# Side-chain swaps in a nanobody against a clostridial DUF2935 domain-containing protein

Target, a DUF2935 domain-containing protein from Clostridia: MYCFTYASSYDCVFNELILWSDISSEHPIVAKTLADLSGKKLSKDIEEKLNSFQRDFADFKKKVVQTREQLVYNQYYRNDIGGELRKLISEFLIMDEKFLKFIEELKKVAPEDKVWQTLMGHFIEEQTFMKKLFEDLKLQMD

Starting nanobody, numbered sequentially along the chain: QVQLQESGGGLVQAGGSLRLSCAASGNFFDLLYAGWYRQAPGKEREFVAAIRLLGRTYYADSVKGRFTISRDNAKNTVYLQMNSLKPEDTAVYYCASGVRKYWGQGTQVTVSS

Modelled complex:
């Protein structure tokens, strides 16, 4: 189950975190793929940042999955699910904010390339949506 | 600006199959994130499936194993293959892109027992 507009359960919040961290880890891969196909050479600094964000979001997804599994199997963890979710949401929001700032750097890689700019615009739109979603879900984890 | 058009809905018996299509009028990045949602009468719209430009797919638990989302980037089209249909799958199915920004008008799927 996914929350969509209302945190009907803790499980739907875990599902949103898993989904959007997986999608966020794909954005660096899509950017590198487009650069390769269009013959763009990304600077070493840009490539390293792309790889770091891809890895950070993928590792975060693994952390969310592991946290949910630990809470299911540990009966004494019962009173802290909301607190754990608030912590996970806060971690994602920090990563999302950093990534949004980095996408502004990515736009400067090919400022007159309409295809590149369109892709970066979609990344910004999605990461901005995620920010609003998780800010709203965090308020519901009280 | 993206226009989305769904097709392929209809009436089908339980256990049957339907294939929905969603054609987009914009550029191919407008389906970078494409998804299917559904809404039964008196209920909120719910997520069904999504597909990314590079082919990663996501499914609601209620449809996993029965529904398959796919895409044809050359046709700027996304498909939902619905197998083993149940009366509970009865809804208006909507195609969406741009993280719920652009929506089609919907196509009715009715599954009779």
């Amino acid at each position: 189950m996914y929350c969509f507009t209302y945190a009907s359960s803790y499980d739907c919040v875990f599902n949103e975190l898993i989904l959007w961290s997986d999608i966020s880890s794909e954005h660096p891969i899509v950017a590198k793929t487009l650069a390769d196909l269009s013959g763009k050479k990304l600077s070493k600094d840009i490539e390293e940042k792309l790889n770091s964000f891809q890895r950070d979001f993928a590792d975060f997804k693994k952390k969310v999955v592991q946290t949910r599994e630990q809470l299911v199997y540990n009966q004494y963890y019962r009173n802290d699910i909301g607190g754990e979710l608030r912590k996970l949401i806060s971690e994602f929001l920090i990563m999302d904010e950093k990534f949004l700032k980095f996408i502004e750097e990515l736009k400067k890689v090919a400022p007159e390339d309409k295809v590149w700019q369109t892709l970066m615009g979609h990344f910004i739109e999605e990461q901005t949506f995620m920010k609003k979603l998780f800010e709203d879900l965090k308020l519901q984890m009280d | 600006q993206v226009q989305l058009q769904e097709s392929g809905g209809g009436l089908v018996q339980a256990g049957g199959s339907l294939r929905l299509s969603c054609a987009a009028s914009g550029n191919f990045f407008d389906l970078l994130y494409a998804g299917w949602y559904r809404q039964a009468p008196g209920k909120e719209r719910e997520f069904v499936a999504a597909i990314r430009l590079l082919g990663r797919t996501y499914y609601a638990d209620s449809v996993k194993g029965r529904f398959t989302i796919s895409r044809d980037n050359a046709k700027n089209t996304v498909y939902l293959q619905m197998n083993s249909l149940k009366p509970e799958d009865t809804a208006v199915y909507y195609c969406a892109s741009g993280v719920r920004k652009y929506w089609g008008q919907g196509t009715q799927v009715t599954v009779s027992s």

All structures were computed, and each effect came from comparing predicted interfaces rather than from measurement.

## Step 1: R52T

R52T was predicted to bind more tightly than the starting design and became the template. In the binder's CDR2, Arg52 had formed salt bridges with the target's Glu26 and Glu126, hydrogen-bonded to His27 and lain against Ile23. Threonine contacted only Glu26, through packing and a hydrogen bond, while the binder's Leu53 reached the target's Val30. The shorter side chain may have let the loop settle better.

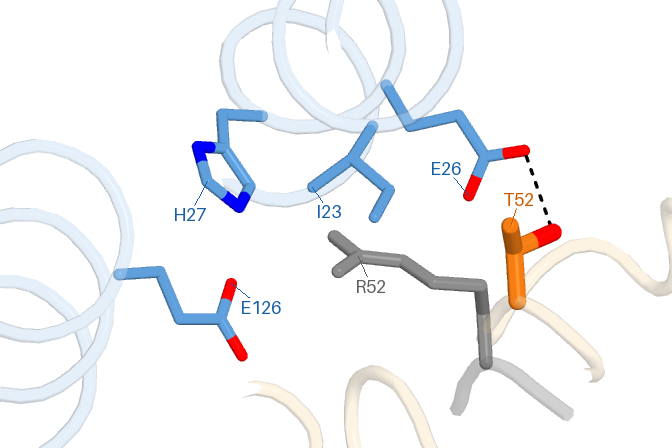
R52T with target Ile23, Glu26, His27 and Glu126; the old side chain is gray, the new one orange and the target's residues blue. These views use one predicted model apiece and draw its polar contacts as dashes; the discussion ignores those that don't recur across predictions.

## Step 2: Y33E and Y58S

This variant's predicted binding paralleled the template's, and it was not retained. In CDR1, glutamate kept Tyr33's contact with the target's Ile23, lost Leu19 and Trp20, and brought negative charge near Glu26 and Glu126. In CDR2, serine gave up Tyr58's hydrogen bond to the target's Asp22. The contacts did not explain why these losses were tolerated.

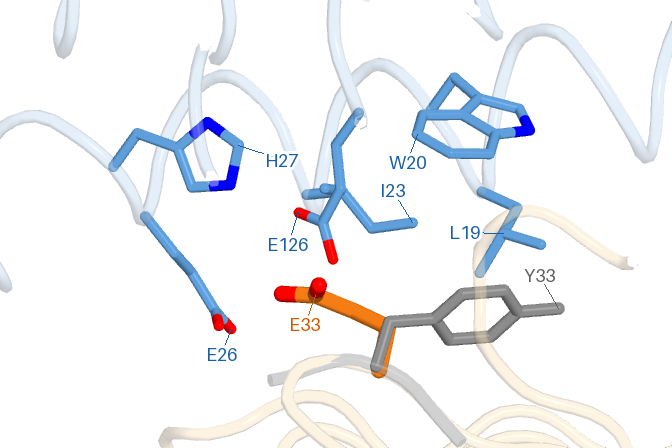
Y33E with target Leu19, Trp20, Ile23, Glu26 and Glu126.

## Step 3: D30W

The model placed D30W level with the template, which stayed unchanged. Asp30 in CDR1 had only grazed the target's His122, and tryptophan found no lasting partner, suggesting that the added bulk lay outside the interface.

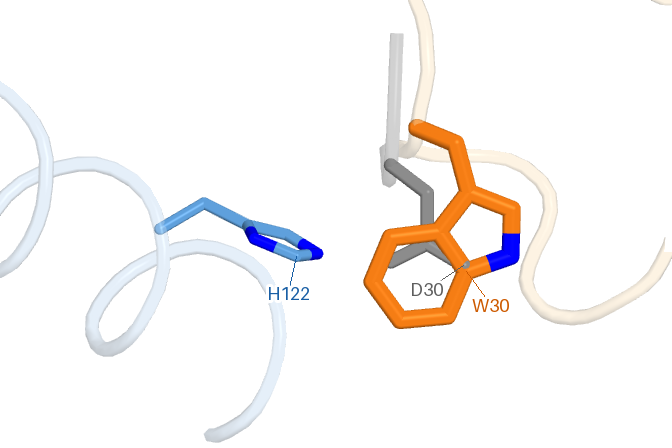
D30W with target His122.

## Step 4: F29H and Y33I

This CDR1 pair probably loosened binding in the model and was dropped. Phe29 had rested on the target's Val115, Thr118, Leu119 and His122; the more polar histidine lost both Val115 and Leu119. Ile33 reached only the target's Ile23. Both swaps reduced hydrophobic contact, so either could have been responsible.

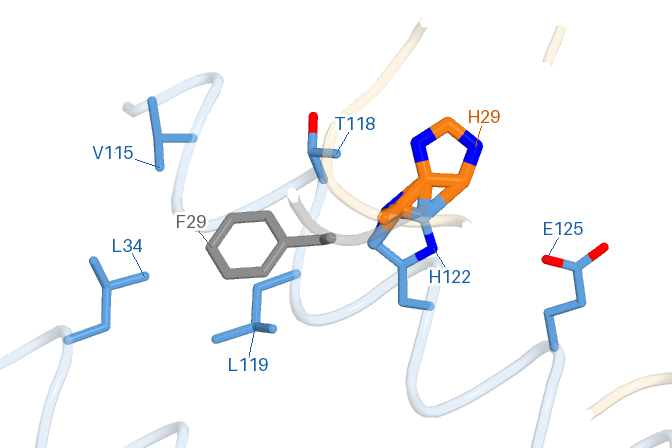
F29H with target Val115, Thr118, Leu119 and His122.

## Step 5: L54H

The L54H variant fell far short of the template in predicted binding and was discarded. Histidine still touched the target's Glu26 and Ile29, but Leu54's backbone hydrogen bond to Glu26 disappeared. Nearby, the binder's Arg56 lost hydrogen bonds to Asp22 and Ser25 and approached the target's similarly charged Lys61. The ring apparently disturbed the seating of CDR2.

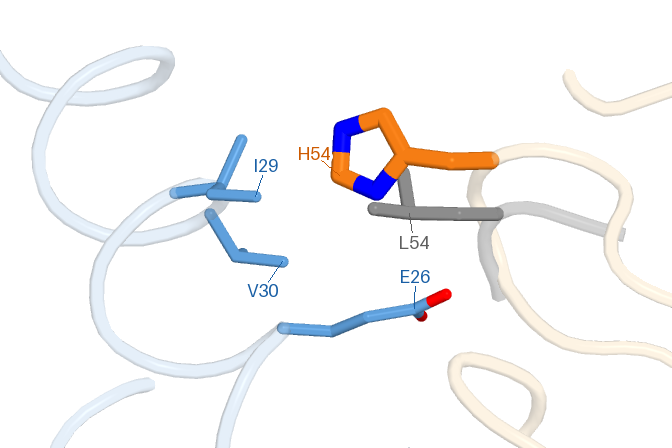
L54H with target Glu26, Ile29 and Val30.

## Step 6: D30Y and T52S

The computed comparison put this pair on a par with the template, so neither swap was kept. Tyr30 made no steady contact. Ser52 packed less than threonine but preserved the hydrogen bond to the target's Glu26, suggesting that a small hydroxyl side chain sufficed.

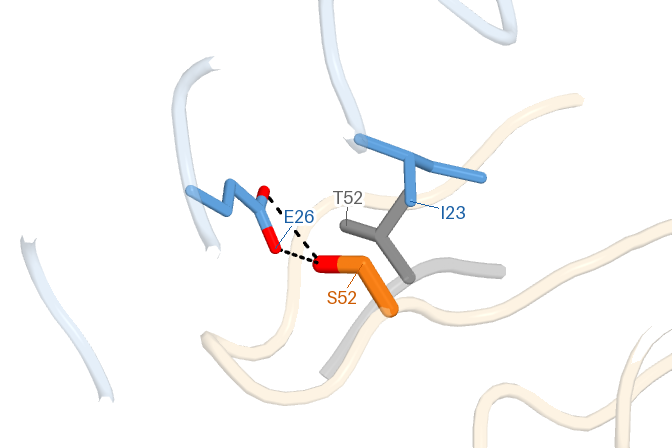
T52S with target Ile23 and Glu26.

## Step 7: L53A and L54P

These CDR2 swaps were predicted to weaken binding and were set aside. Alanine scarcely reached the target's Val30. Proline, which has no backbone NH to donate, lost the hydrogen bond to Glu26 as well as contact with Ile29. The binder's Arg56 suffered the same changes as with L54H.

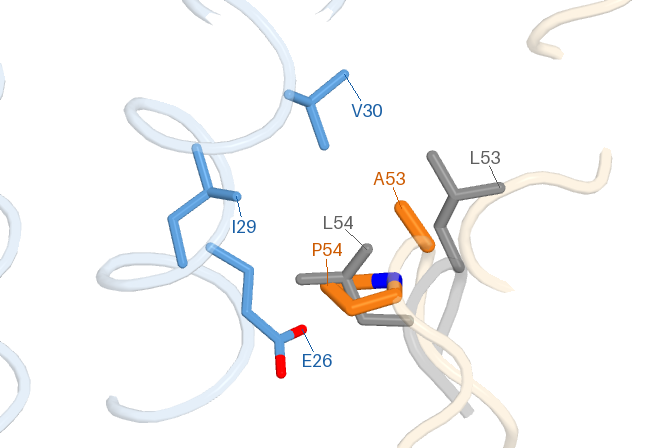
L54P and L53A with target Glu26, Ile29 and Val30.

## Step 8: L53Y and R100K

This variant outperformed the template in predicted binding and replaced it. Tyr53 covered the target's Val30, as leucine had. In CDR3, Lys100 lost arginine's salt bridge to the target's Glu16 and its contact with Phe129. The contacts offered no clear reason for the gain.

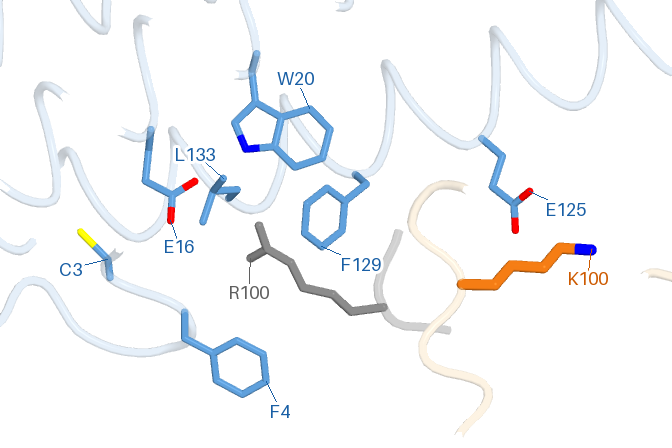
R100K with target Cys3, Phe4, Glu16 and Phe129.

## Step 9: Y33F and Y58I

The model ranked this pair below the template, and it was rejected. Phe33 held the target's Trp20 and Ile23 but lost Leu19, while Ile58 kept Leu19 but lost Asp22. The binder's Tyr53 gained contacts with His27 and Glu126, evidently without compensating. Since Y58S had also removed the Asp22 hydrogen bond in a neutral pair, that loss alone was a doubtful explanation.

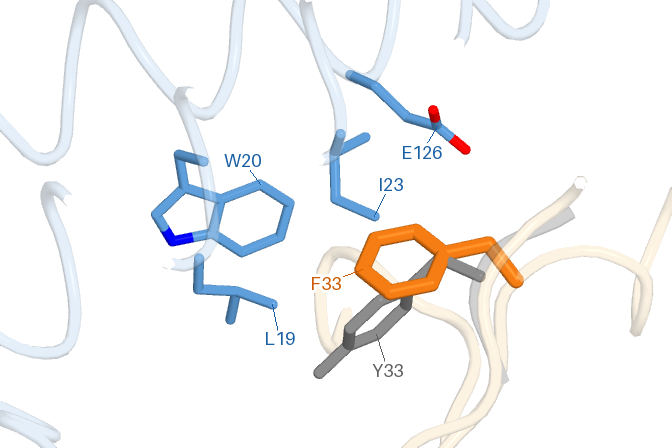
Y33F with target Leu19, Trp20, Ile23 and Glu126.

## Step 10: D30S and V99G

Predicted binding tightened with these swaps, and both entered the template. Ser30, like aspartate, only brushed the target's His122. In CDR3, glycine surrendered most of valine's packing on the target's Glu126 and Phe129, but the backbone of the binder's Tyr33 gained a hydrogen bond to Glu126. Removing the valine side chain may have allowed a closer approach.

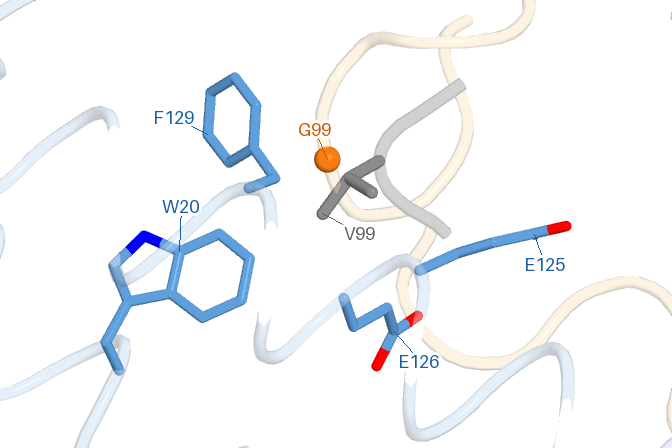
V99G with target Trp20, Glu126 and Phe129.

## Step 11: S30Y and G99V

This variant underperformed the template in predicted binding and was not kept. Tyr30 lay against the target's His122 and Val99 regained Glu126 and Phe129, but the binder's Leu32 slipped off Leu119 and Glu126. Earlier tolerance of aromatics at position 30 pointed toward valine as the cause, although it was not tested alone.

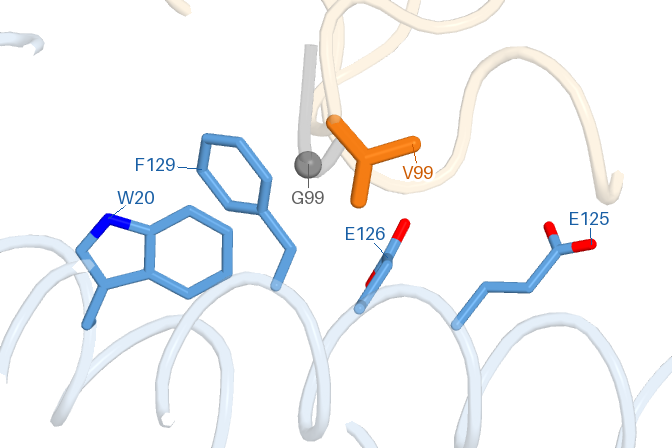
G99V with target Trp20, Glu126 and Phe129.

## Step 12: G98L and G99Y

The prediction put this CDR3 pair far below the template, and it was abandoned. Leu98 hardly touched the target's Phe129, while Tyr99 pressed against Glu125 and Glu126. The binder's Leu32 lost Leu119, and its framework Arg45 lost Phe4. Bulk in place of the two glycines may have propped the surfaces apart.

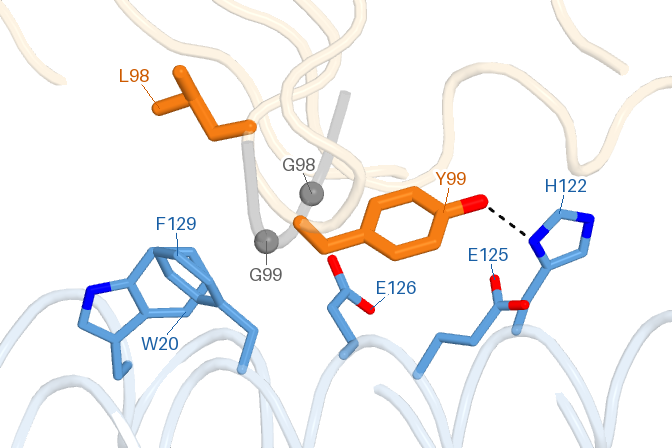
G99Y and G98L with target Glu125, Glu126 and Phe129.

## Step 13: F28P and Y59L

This pair was predicted to bind more tightly and became the template. Position 28 in CDR1 made no steady contact before or after, and position 59 in CDR2 only skimmed the target's Tyr2. The effect was probably indirect, perhaps through loop shape: the binder's Phe29 traded Val30 for His122, Tyr33 gained Trp20, and Thr52 gained Ile23.

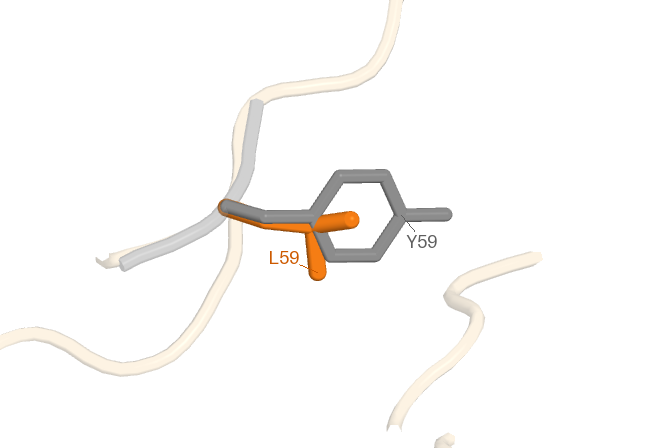
Y59L, with no target residue close enough to be drawn.

## Step 14: Y102F

The Y102F variant trailed the template in predicted binding, so tyrosine stayed. This CDR3 swap preserved packing on the target's Glu125 but removed the hydroxyl and the hydrogen bond to that residue. The binder's Lys101 also lost its salt bridge to Glu125, suggesting that the two polar contacts supported each other.

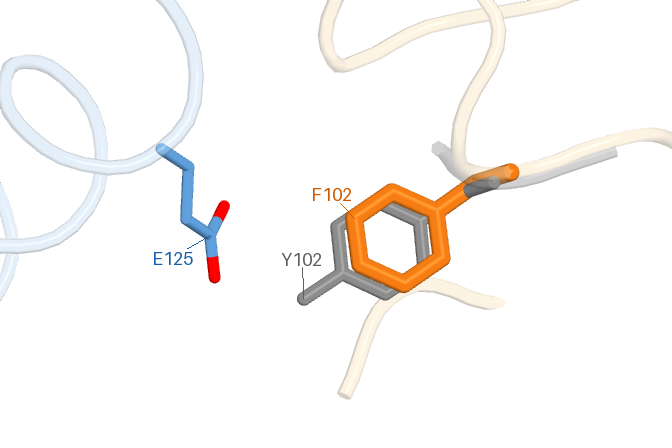
Y102F with target Glu125.

## Step 15: L32S and L54R

The model placed this pair far below the template, and it was discarded. In CDR1, serine exchanged Leu32's packing on the target's Leu119, His122, Phe123 and Glu126 for a hydrogen bond to Glu126. The binder's Asn27 and Phe29 also lost His122. Arg54 kept the backbone bond to the target's Glu26 but lost Val30. Both polar replacements plausibly left hydrophobic surface poorly covered.

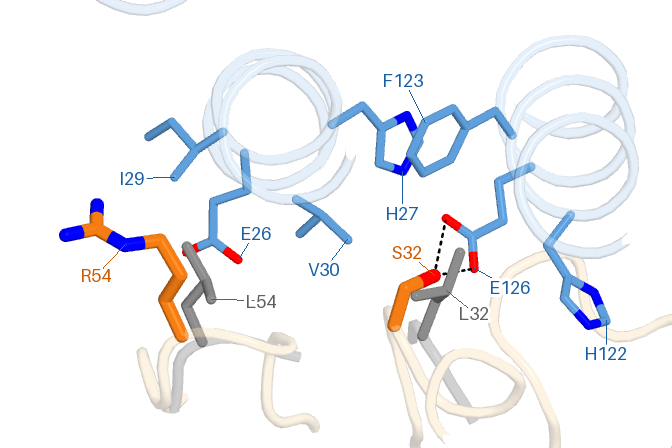
L54R and L32S with target Glu26, Val30, His122, Phe123 and Glu126.

## The resulting design

The best design came from step 13 and carried F28P, D30S, R52T, L53Y, Y59L, V99G and R100K. It had a confidently modelled interface and far better predicted binding than the start.

Final nanobody: QVQLQESGGGLVQAGGSLRLSCAASGNPFSLLYAGWYRQAPGKEREFVAAITYLGRTYLADSVKGRFTISRDNAKNTVYLQMNSLKPEDTAVYYCASGGKKYWGQGTQVTVSS

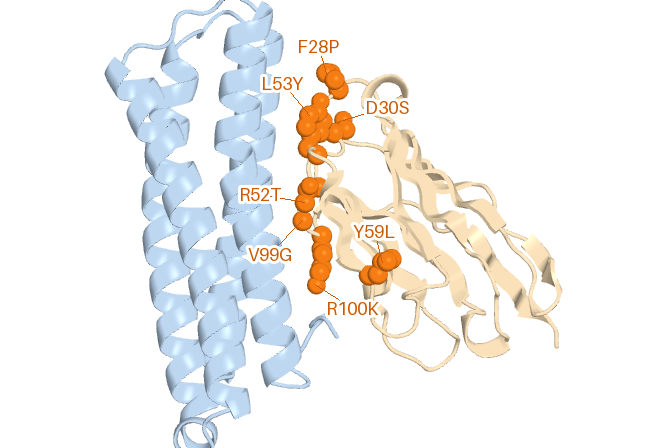
The final complex, with the target pale blue, the binder pale orange and the changed side chains as orange spheres.

## What the target wanted

The predictions favored hydrophobic cover for the target's helices: the binder's Phe29 and Leu32 around Leu119 and His122, Tyr33 over Leu19, Trp20 and Ile23, and Tyr53 and Leu54 around Val30. Framework residues, including Tyr37 and Phe47, covered the target's N-terminal Phe4 and Tyr2.

Acidic target residues were met by well-placed polar partners. Glu26 took a small hydroxyl side chain at binder position 52 and the backbone of Leu54, Asp22 paired with Arg56 and Tyr58, and Glu125 with Lys101 and Tyr102. Binder position 30 appeared permissive.

The predictions argued against arginine at 52, histidine at 54 and phenylalanine at 102. Less certainly, because those swaps came in pairs, they disfavored polar residues at 29 and 32, proline or arginine at 54, and bulk in place of the glycines at 98 and 99.